# Nanobody substitutions at the surface of a RelE/ParE toxin

The target was a type II toxin-antitoxin system RelE/ParE family toxin from Priestia, possibly a single domain of it: MLEILYYADSRGCQPVLDWVKEMKKYEPAVWRKFYQLQIMLMENGQLIQQGKIKRDDIKKLKGTDDIWQLRVKDDRVLCFYYANEAIVFTNHFRKKQNSTPQSEIDRAENRKEEYEAKKSLNPTQSNS

The starting binder was a 112-residue nanobody: EVQLVESGGGLVQAGGSLRLSCVASGITISDRSLAWYRQPPGNERDWVATIVGGKPFYADSVKGRFTVSRDNAKNTLYLQMNSLEPEDTATYYCWDKESKIWGQGTLVTVSS

Folding the sequences together gives this model.
Amino acid sequence: MLEILYYADSRGCQPVLDWVKEMKKYEPAVWRKFYQLQIMLMENGQLIQQGKIKRDDIKKLKGTDDIWQLRVKDDRVLCFYYANEAIVFTNHFRKKQNSTPQSEIDRAENRKEEYEAKKSLNPTQSNS
Amino acid sequence: EVQLVESGGGLVQAGGSLRLSCVASGITISDRSLAWYRQPPGNERDWVATIVGGKPFYADSVKGRFTVSRDNAKNTLYLQMNSLEPEDTATYYCWDKESKIWGQGTLVTVSS
């Protein structure tokens, strides 16, 4: 099973986790859909990564550094696989057009690089 | 064997600019994930910027002020630092992800 993790900035702020708390309170259908997708990724995330399970609500974004997107009603959540043992959620946005905004892809890729860069400085902490 | 040598550090006034260089040997930088880190006095080393496949990535604290780039003909990685602040004072290190080799560092001091 894959571990589910949430990106935290240097101050400890977790934008996706904060969004989850807001959805649980004000948009429970969105919260329930995202919860179901997290369970799917925990149980089957490696098979989805390998292309052995296909879903219309989970896709790898082409032309990116292996950024994945979840469709959660009208919202989107970006994430990446870490060390083949975890999925790290980086950012979320409300869909306004057919393509994922480049600014959100850039944000996810920067957060991925930051996450991996900090794990490289502290390898015993990152891989335990 | 991989070697990374940083240069271009020095003393600069707040609001000023510096360009750091990292000359690489033993690798061809064009396809590498290369990064800049910095270590402020008395603090942990922290990530600044990465370039991979010509695509740059930045820590939030430097976004819009710093630009990472490379010159493949000179096998050199650059960090252009604009609008420098006293908080940018640190020893700056170049790092190659694949080999895990660090440079020796170059000191940048930003005075208020």
């Amino acid at each position: 099973m894959l571990e589910i993790l949430y990106y935290a900035d240097s101050r400890g702020c977790q934008p996706v986790l904060d969004w989850v708390k807001e959805m649980k309170k004000y948009e429970p259908a969105v919260w329930r859909k995202f919860y179901q997708l997290q369970i799917m990724l925990m149980e089957n995330g490696q098979l989805i990564q390998q292309g052995k399970i296909k879903r219309d609500d989970i896709k790898k974004l082409k032309g990116t550094d292996d950024i994945w997107q979840l469709r959660v009603k009208d919202d989107r959540v970006l994430c990446f696989y870490y060390a083949n043992e975890a999925i790290v959620f980086t950012n979320h946005f409300r869909k306004k057009q057919n393509s994922t905004p480049q600014s959100e892809i850039d944000r996810a890729e920067n957060r991925k690089e930051e996450y991996e860069a900090k794990k490289s400085l502290n390898p015993t902490q990152s891989n335990s | 064997e991989v070697q990374l040598v940083e240069s271009g550090g020095g003393l600069v006034q707040a609001g000023g600019s510096l360009r750091l260089s990292c000359v690489a040997s033993g690798i061809t930088i064009s396809d590498r994930s290369l990064a800049w880190y910095r270590q402020p006095p008395g603090n942990e080393r922290d990530w600044v910027a990465t370039i991979v496949g010509g695509k740059p990535f930045y820590a939030d604290s430097v976004k819009g002020r710093f630009t990472v780039s490379r010159d493949n003909a000179k096998n050199t990685l650059y960090l252009q630092m604009n609008s420098l602040e006293p908080e940018d004072t640190a020893t700056y290190y170049c790092w190659d992800k694949e080999s895990k080799i660090w440079g020796q560092g170059t000191l940048v001091t930003v005075s208020s």

Residues are numbered sequentially along each chain, not by an antibody scheme. The site was a glutamate-rich helical stretch of the target, from Glu109 to Leu121. The binder's CDR2 loop lay against the Glu109 end, while framework and CDR3 residues covered the rest.

All structures and binding effects here, however plausible, were computed and not measured. Each round modified the parent, meaning the best design up to that point.

## Round 1

F57R and Y58A changed neighbouring CDR2 residues. The binder's Phe57 had rested against the target's Glu109, Asn110 and Glu113, and its Tyr58 had made a backbone hydrogen bond to Asn110. The variant came out behind in the prediction and could not be placed reliably. Arginine might seem suited to glutamates, but any benefit was apparently outweighed in a pair that removed two rings.

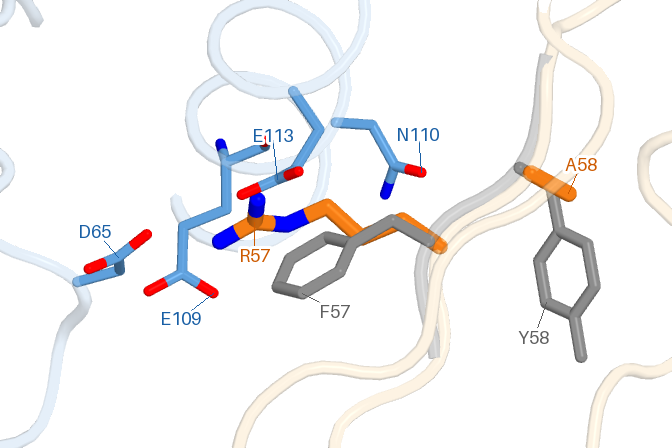
F57R and Y58A overlaid on the parent's pose near Asp65, Glu109, Asn110 and Glu113, with old side chains gray, new ones orange and target residues blue. In every panel, a dashed line is a polar contact in that particular model; the text counts only contacts that most of the models share.

## Round 2

F57L alone replaced the ring lying across the target's Glu109, Asn110 and Glu113. Predicted binding was reduced, and the pose was uncertain. Leucine is also hydrophobic, so the loss suggested that the ring's size or flat face mattered.

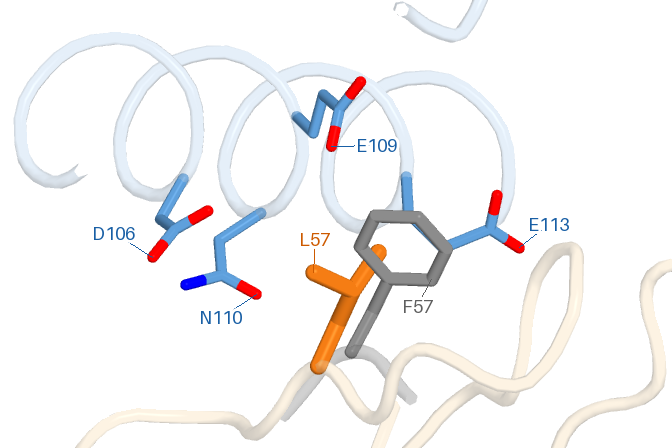
F57L beside the target's Asp106, Glu109, Asn110 and Glu113.

## Round 3

F57L was paired with W95K in CDR3, where tryptophan had touched the target's Ser120. This variant was expected to be a weaker binder, again without a dependable pose. Since F57L was unfavorable by itself, the lysine's effect remained unclear.

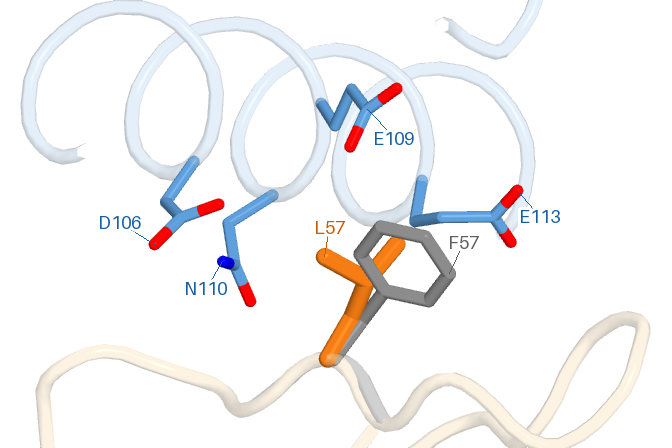
F57L overlaid on the parent's pose, with Asp106, Glu109, Asn110 and Glu113.

## Round 4

P56T replaced a CDR2 proline that had no lasting contact with the target. Predicted binding was greatly improved, and the variant became the parent. Thr56 made no lasting contact either, so direct interactions did not explain the gain. Proline restricts the backbone, and its replacement may have let the flanking Lys55 and Phe57 settle better.

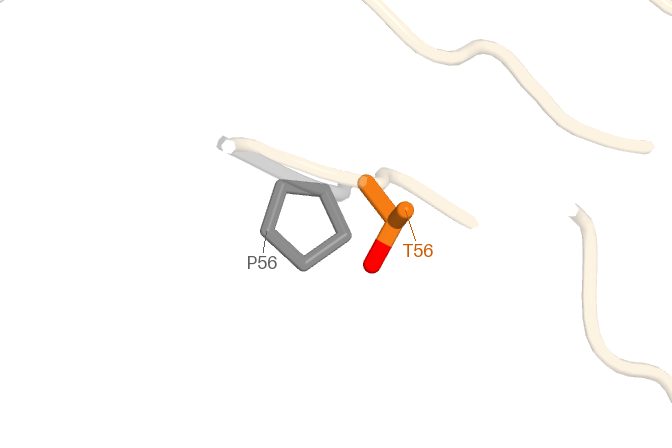
P56T, with no target residue near enough to draw.

## Round 5

F57L was made in the Thr56 parent, where the ring still covered the target's Glu109, Asn110 and Glu113. Predicted binding was much weaker, with no convincing placement. Changing the neighbouring residue had evidently not made leucine an adequate substitute.

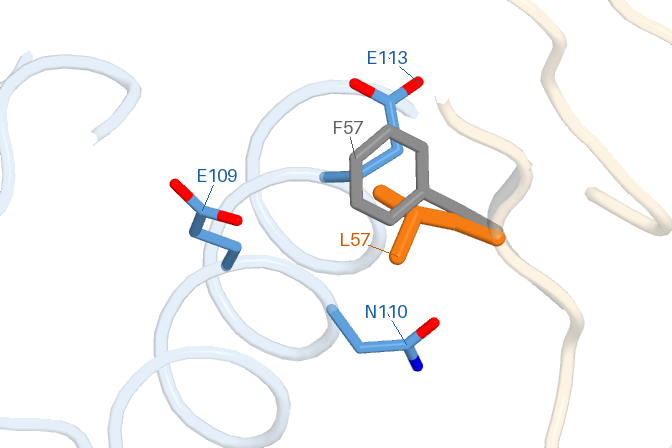
F57L overlaid on the parent's pose, against Glu109, Asn110 and Glu113.

## Round 6

E98L removed a CDR3 glutamate that did not consistently touch the target. The variant fell far behind in the prediction, and its pose was unreliable. The contacts offered no explanation, though the glutamate may have supported the loop's shape.

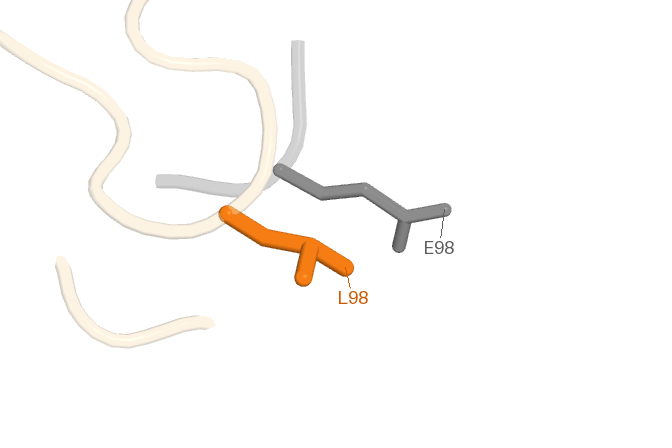
E98L, with no target residue within drawing range.

## Round 7

K55Y and F57Y put two tyrosines into CDR2. Lys55 had formed a salt bridge with the target's Glu109, next to the patch under Phe57. Predicted binding was sharply reduced, and no clear pose emerged. Tyrosine cannot supply lysine's positive charge, a plausible cause, but this pair alone could not separate the substitutions.

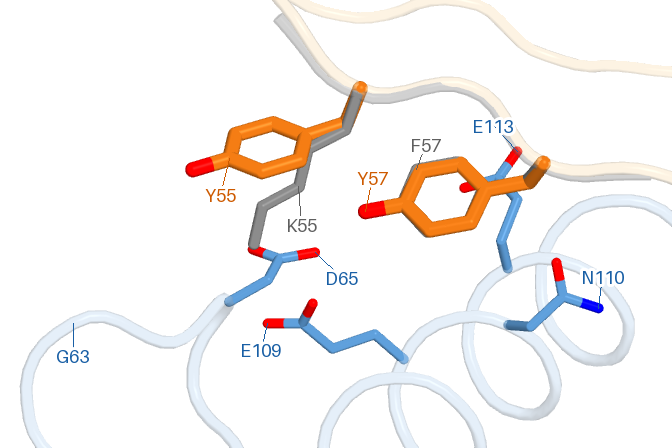
K55Y and F57Y overlaid on the parent's pose, with Gly63, Asp65, Glu109, Asn110 and Glu113.

## Round 8

K55H and F57L altered the same two binder residues, both in contact with the target's Glu109. The result was expected to be a much weaker binder and could not be positioned with confidence. Histidine is shorter than lysine and mostly uncharged at neutral pH, but F57L alone could have accounted for the loss.

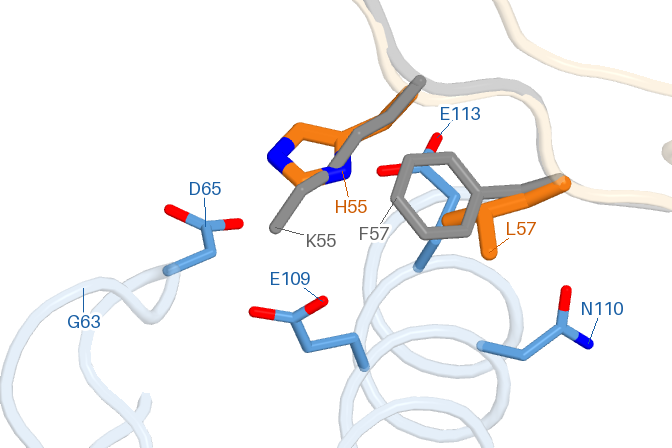
K55H and F57L overlaid on the parent's pose, with Gly63, Asp65, Glu109, Asn110 and Glu113.

## Round 9

F57N put a small amide in place of the ring over the target's Glu109, Asn110 and Glu113. Predicted binding was far weaker, and the placement was doubtful. Although these target residues are polar, their side-chain carbons offer a surface that a broad ring probably covers better than asparagine.

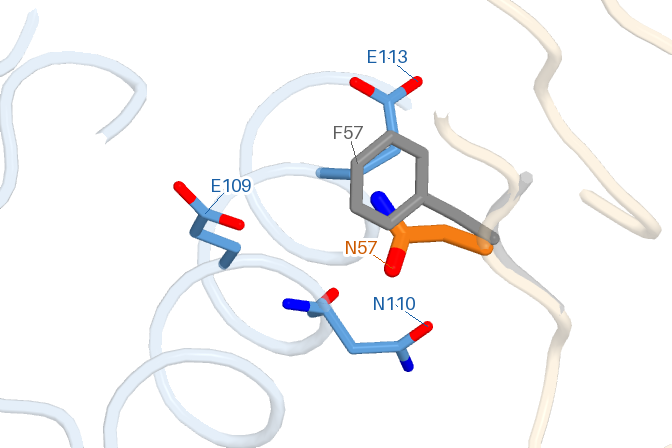
F57N overlaid on the parent's pose, facing Glu109, Asn110 and Glu113.

## Round 10

T50D changed a CDR2 threonine that, in this parent, both touched and hydrogen-bonded to the target's Glu113. The variant came out well behind in the prediction, lacking a trustworthy pose. Aspartate probably traded a hydrogen-bond donor for repulsion between two negative charges.

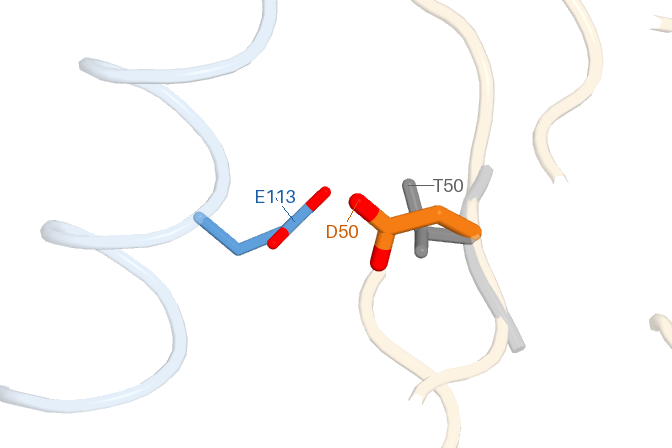
T50D overlaid on the parent's pose, next to Glu113.

## Round 11

G54N and Y58F were made together in CDR2. Gly54 had no persistent target contact, while Tyr58 had its backbone hydrogen bond to the target's Asn110. Predicted binding was improved, and both substitutions passed into the new parent. Phe58 kept that bond, which needs no side-chain hydroxyl, and Asn54 added no persistent contact. The contacts neither explained the gain nor showed which substitution produced it.

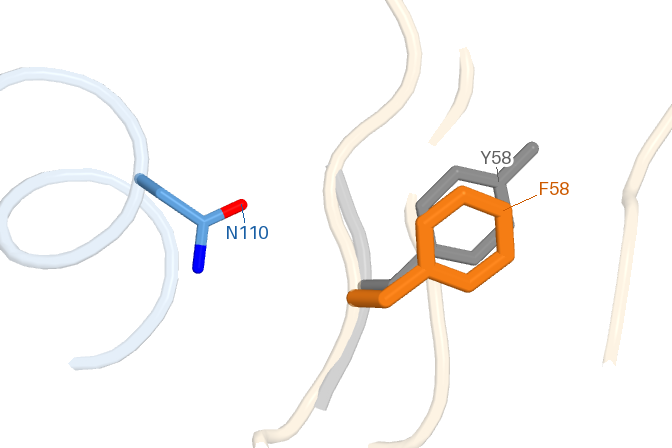
Y58F beside the target's Asn110.

## Round 12

I29L changed a CDR1 residue with no regular target contact, and F58Y restored the hydroxyl on the residue whose backbone bonded to the target's Asn110. Predicted binding was weaker. That bond survived, and Leu29 gained no regular contact. The result was consistent with a preference for Phe58, but an internal effect of Leu29 was also possible.

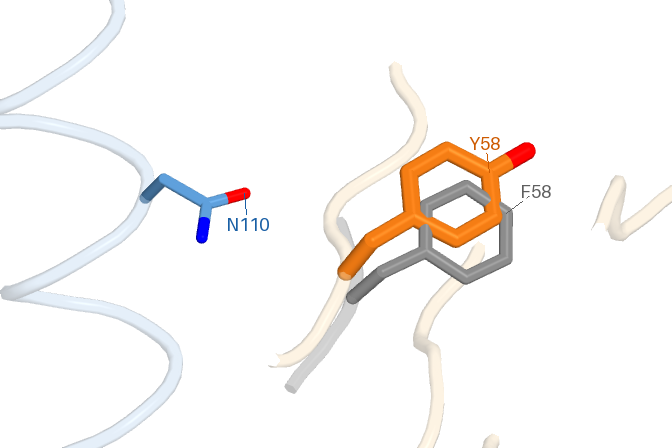
F58Y beside the target's Asn110.

## Round 13

T56P returned proline to a position where threonine had no stable target contact. The variant came out far behind in the prediction. Pro56 likewise had none, but the binder's Lys55 gained a salt bridge with the target's Asp106. This hinted that proline repositioned the loop, and showed that an added salt bridge need not mean a better design.

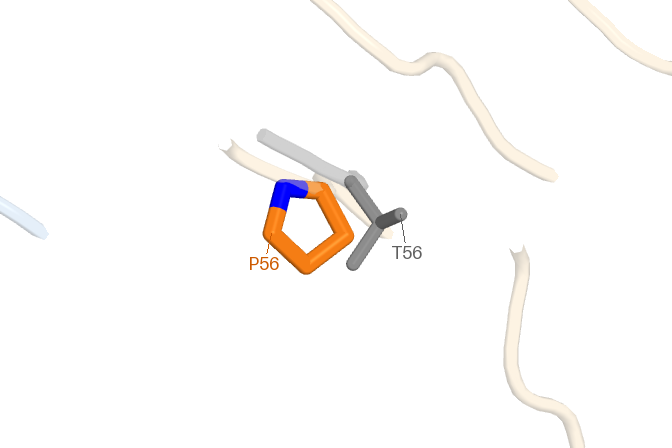
T56P, with no target residue close enough to show.

## Round 14

F57G removed the side chain over the target's Glu109, Asn110 and Glu113, while K97R replaced a CDR3 lysine that had formed a salt bridge with Glu116. Predicted binding was greatly reduced, and the pose was unresolved. Arginine preserved the charge, making the missing ring the likelier cause, although neither substitution was tested alone.

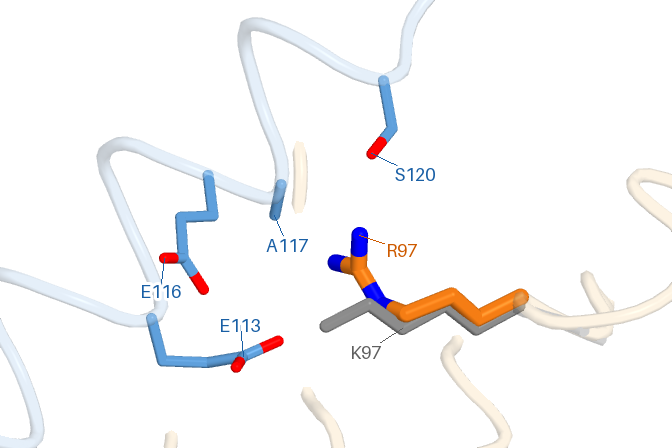
K97R overlaid on the parent's pose, with Glu113, Glu116, Ala117 and Ser120.

## Round 15

V52K replaced a CDR2 valine that had no sustained contact with the target. Predicted binding was stronger, and this variant became the parent. Lys52 formed salt bridges with both Asp65, in a target loop, and Glu113, on the helix. Its length and positive charge apparently engaged two acidic groups that valine had left unused.

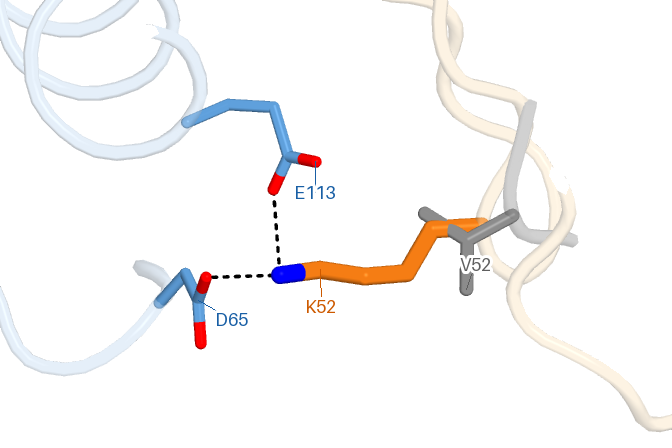
V52K with the target's Asp65 and Glu113.

## Round 16

F57Y added a hydroxyl to the ring over the target's Glu109, Asn110 and Glu113. Predicted binding was essentially unchanged, so the parent kept Phe57. Tyrosine touched the same three residues, supporting the idea that an aromatic ring was what mattered. This also pointed toward K55Y as the problem in round 7, though that parent was different.

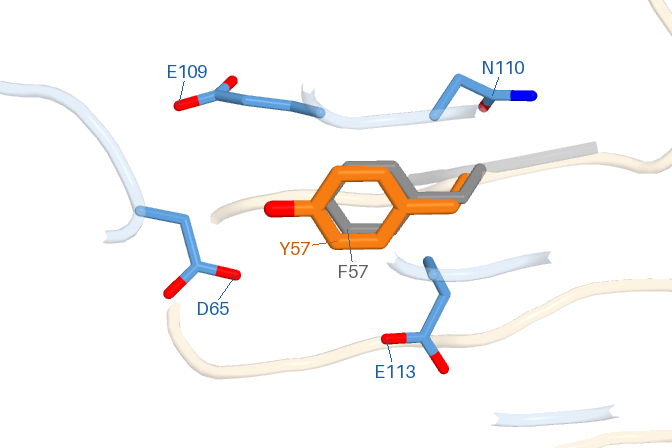
F57Y with the target's Asp65, Glu109, Asn110 and Glu113.

## Round 17

K52D reversed the charge bridging the target's Asp65 and Glu113, and F57Q replaced the ring over Glu109, Asn110 and Glu113. The variant was expected to be a far weaker binder and had no credible pose. Charge repulsion and loss of the ring were both plausible causes, and their shares could not be separated.

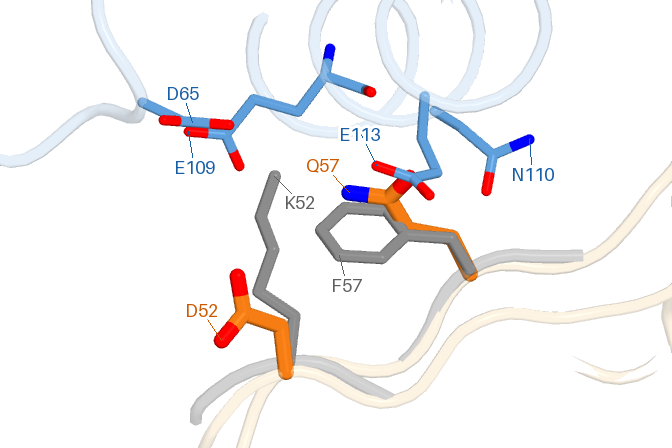
K52D and F57Q overlaid on the parent's pose, with Asp65, Glu109, Asn110 and Glu113.

## The final design

The best design came from round 15 and carried V52K, G54N, P56T and Y58F: EVQLVESGGGLVQAGGSLRLSCVASGITISDRSLAWYRQPPGNERDWVATIKGNKTFFADSVKGRFTVSRDNAKNTLYLQMNSLEPEDTATYYCWDKESKIWGQGTLVTVSS

Its predicted binding was much stronger than the starting design's, and its interface was modelled with confidence.

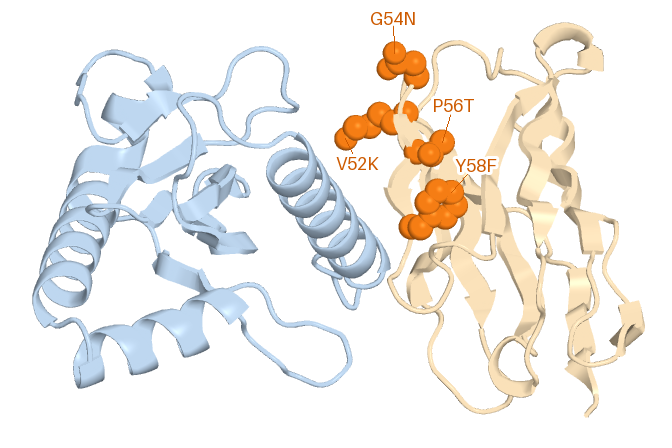
The final complex, with the target pale blue, the binder pale orange and side chains that differ from the start as orange spheres.

## What this target wants from a binder

The predictions favored a CDR2 that met the acidic patch with positive charge and an aromatic ring. That meant Lys52 reaching the target's Asp65 and Glu113, Lys55 pairing with Glu109, and Thr50 donating a hydrogen bond to Glu113. Phenylalanine or tyrosine at binder position 57 covered Glu109, Asn110 and Glu113. Threonine was strongly preferred over proline at 56, probably for loop shape. Position 58 bonded to Asn110 through its backbone, and Phe58 was favored only as a pair with Asn54.

Along the rest of the modelled interface, the binder's Trp47 lay against the target's Glu113, Glu114 and Ala117, and its Tyr37 hydrogen-bonded to the Ala117 backbone. Tyr37, Arg45 and Trp102 surrounded the target's Leu121, Trp95 touched Ser120, and Asp46 paired with Lys118. None of these was varied alone. The early salt bridge from the binder's Lys97 to Glu116 was absent from the final model.

The predictions argued against non-aromatic residues at binder position 57, proline at 56, leucine at 98 and negative charge facing the target's Glu113. Removing the positive charge at 52 or 55 also looked unfavorable, though that evidence came only from paired substitutions.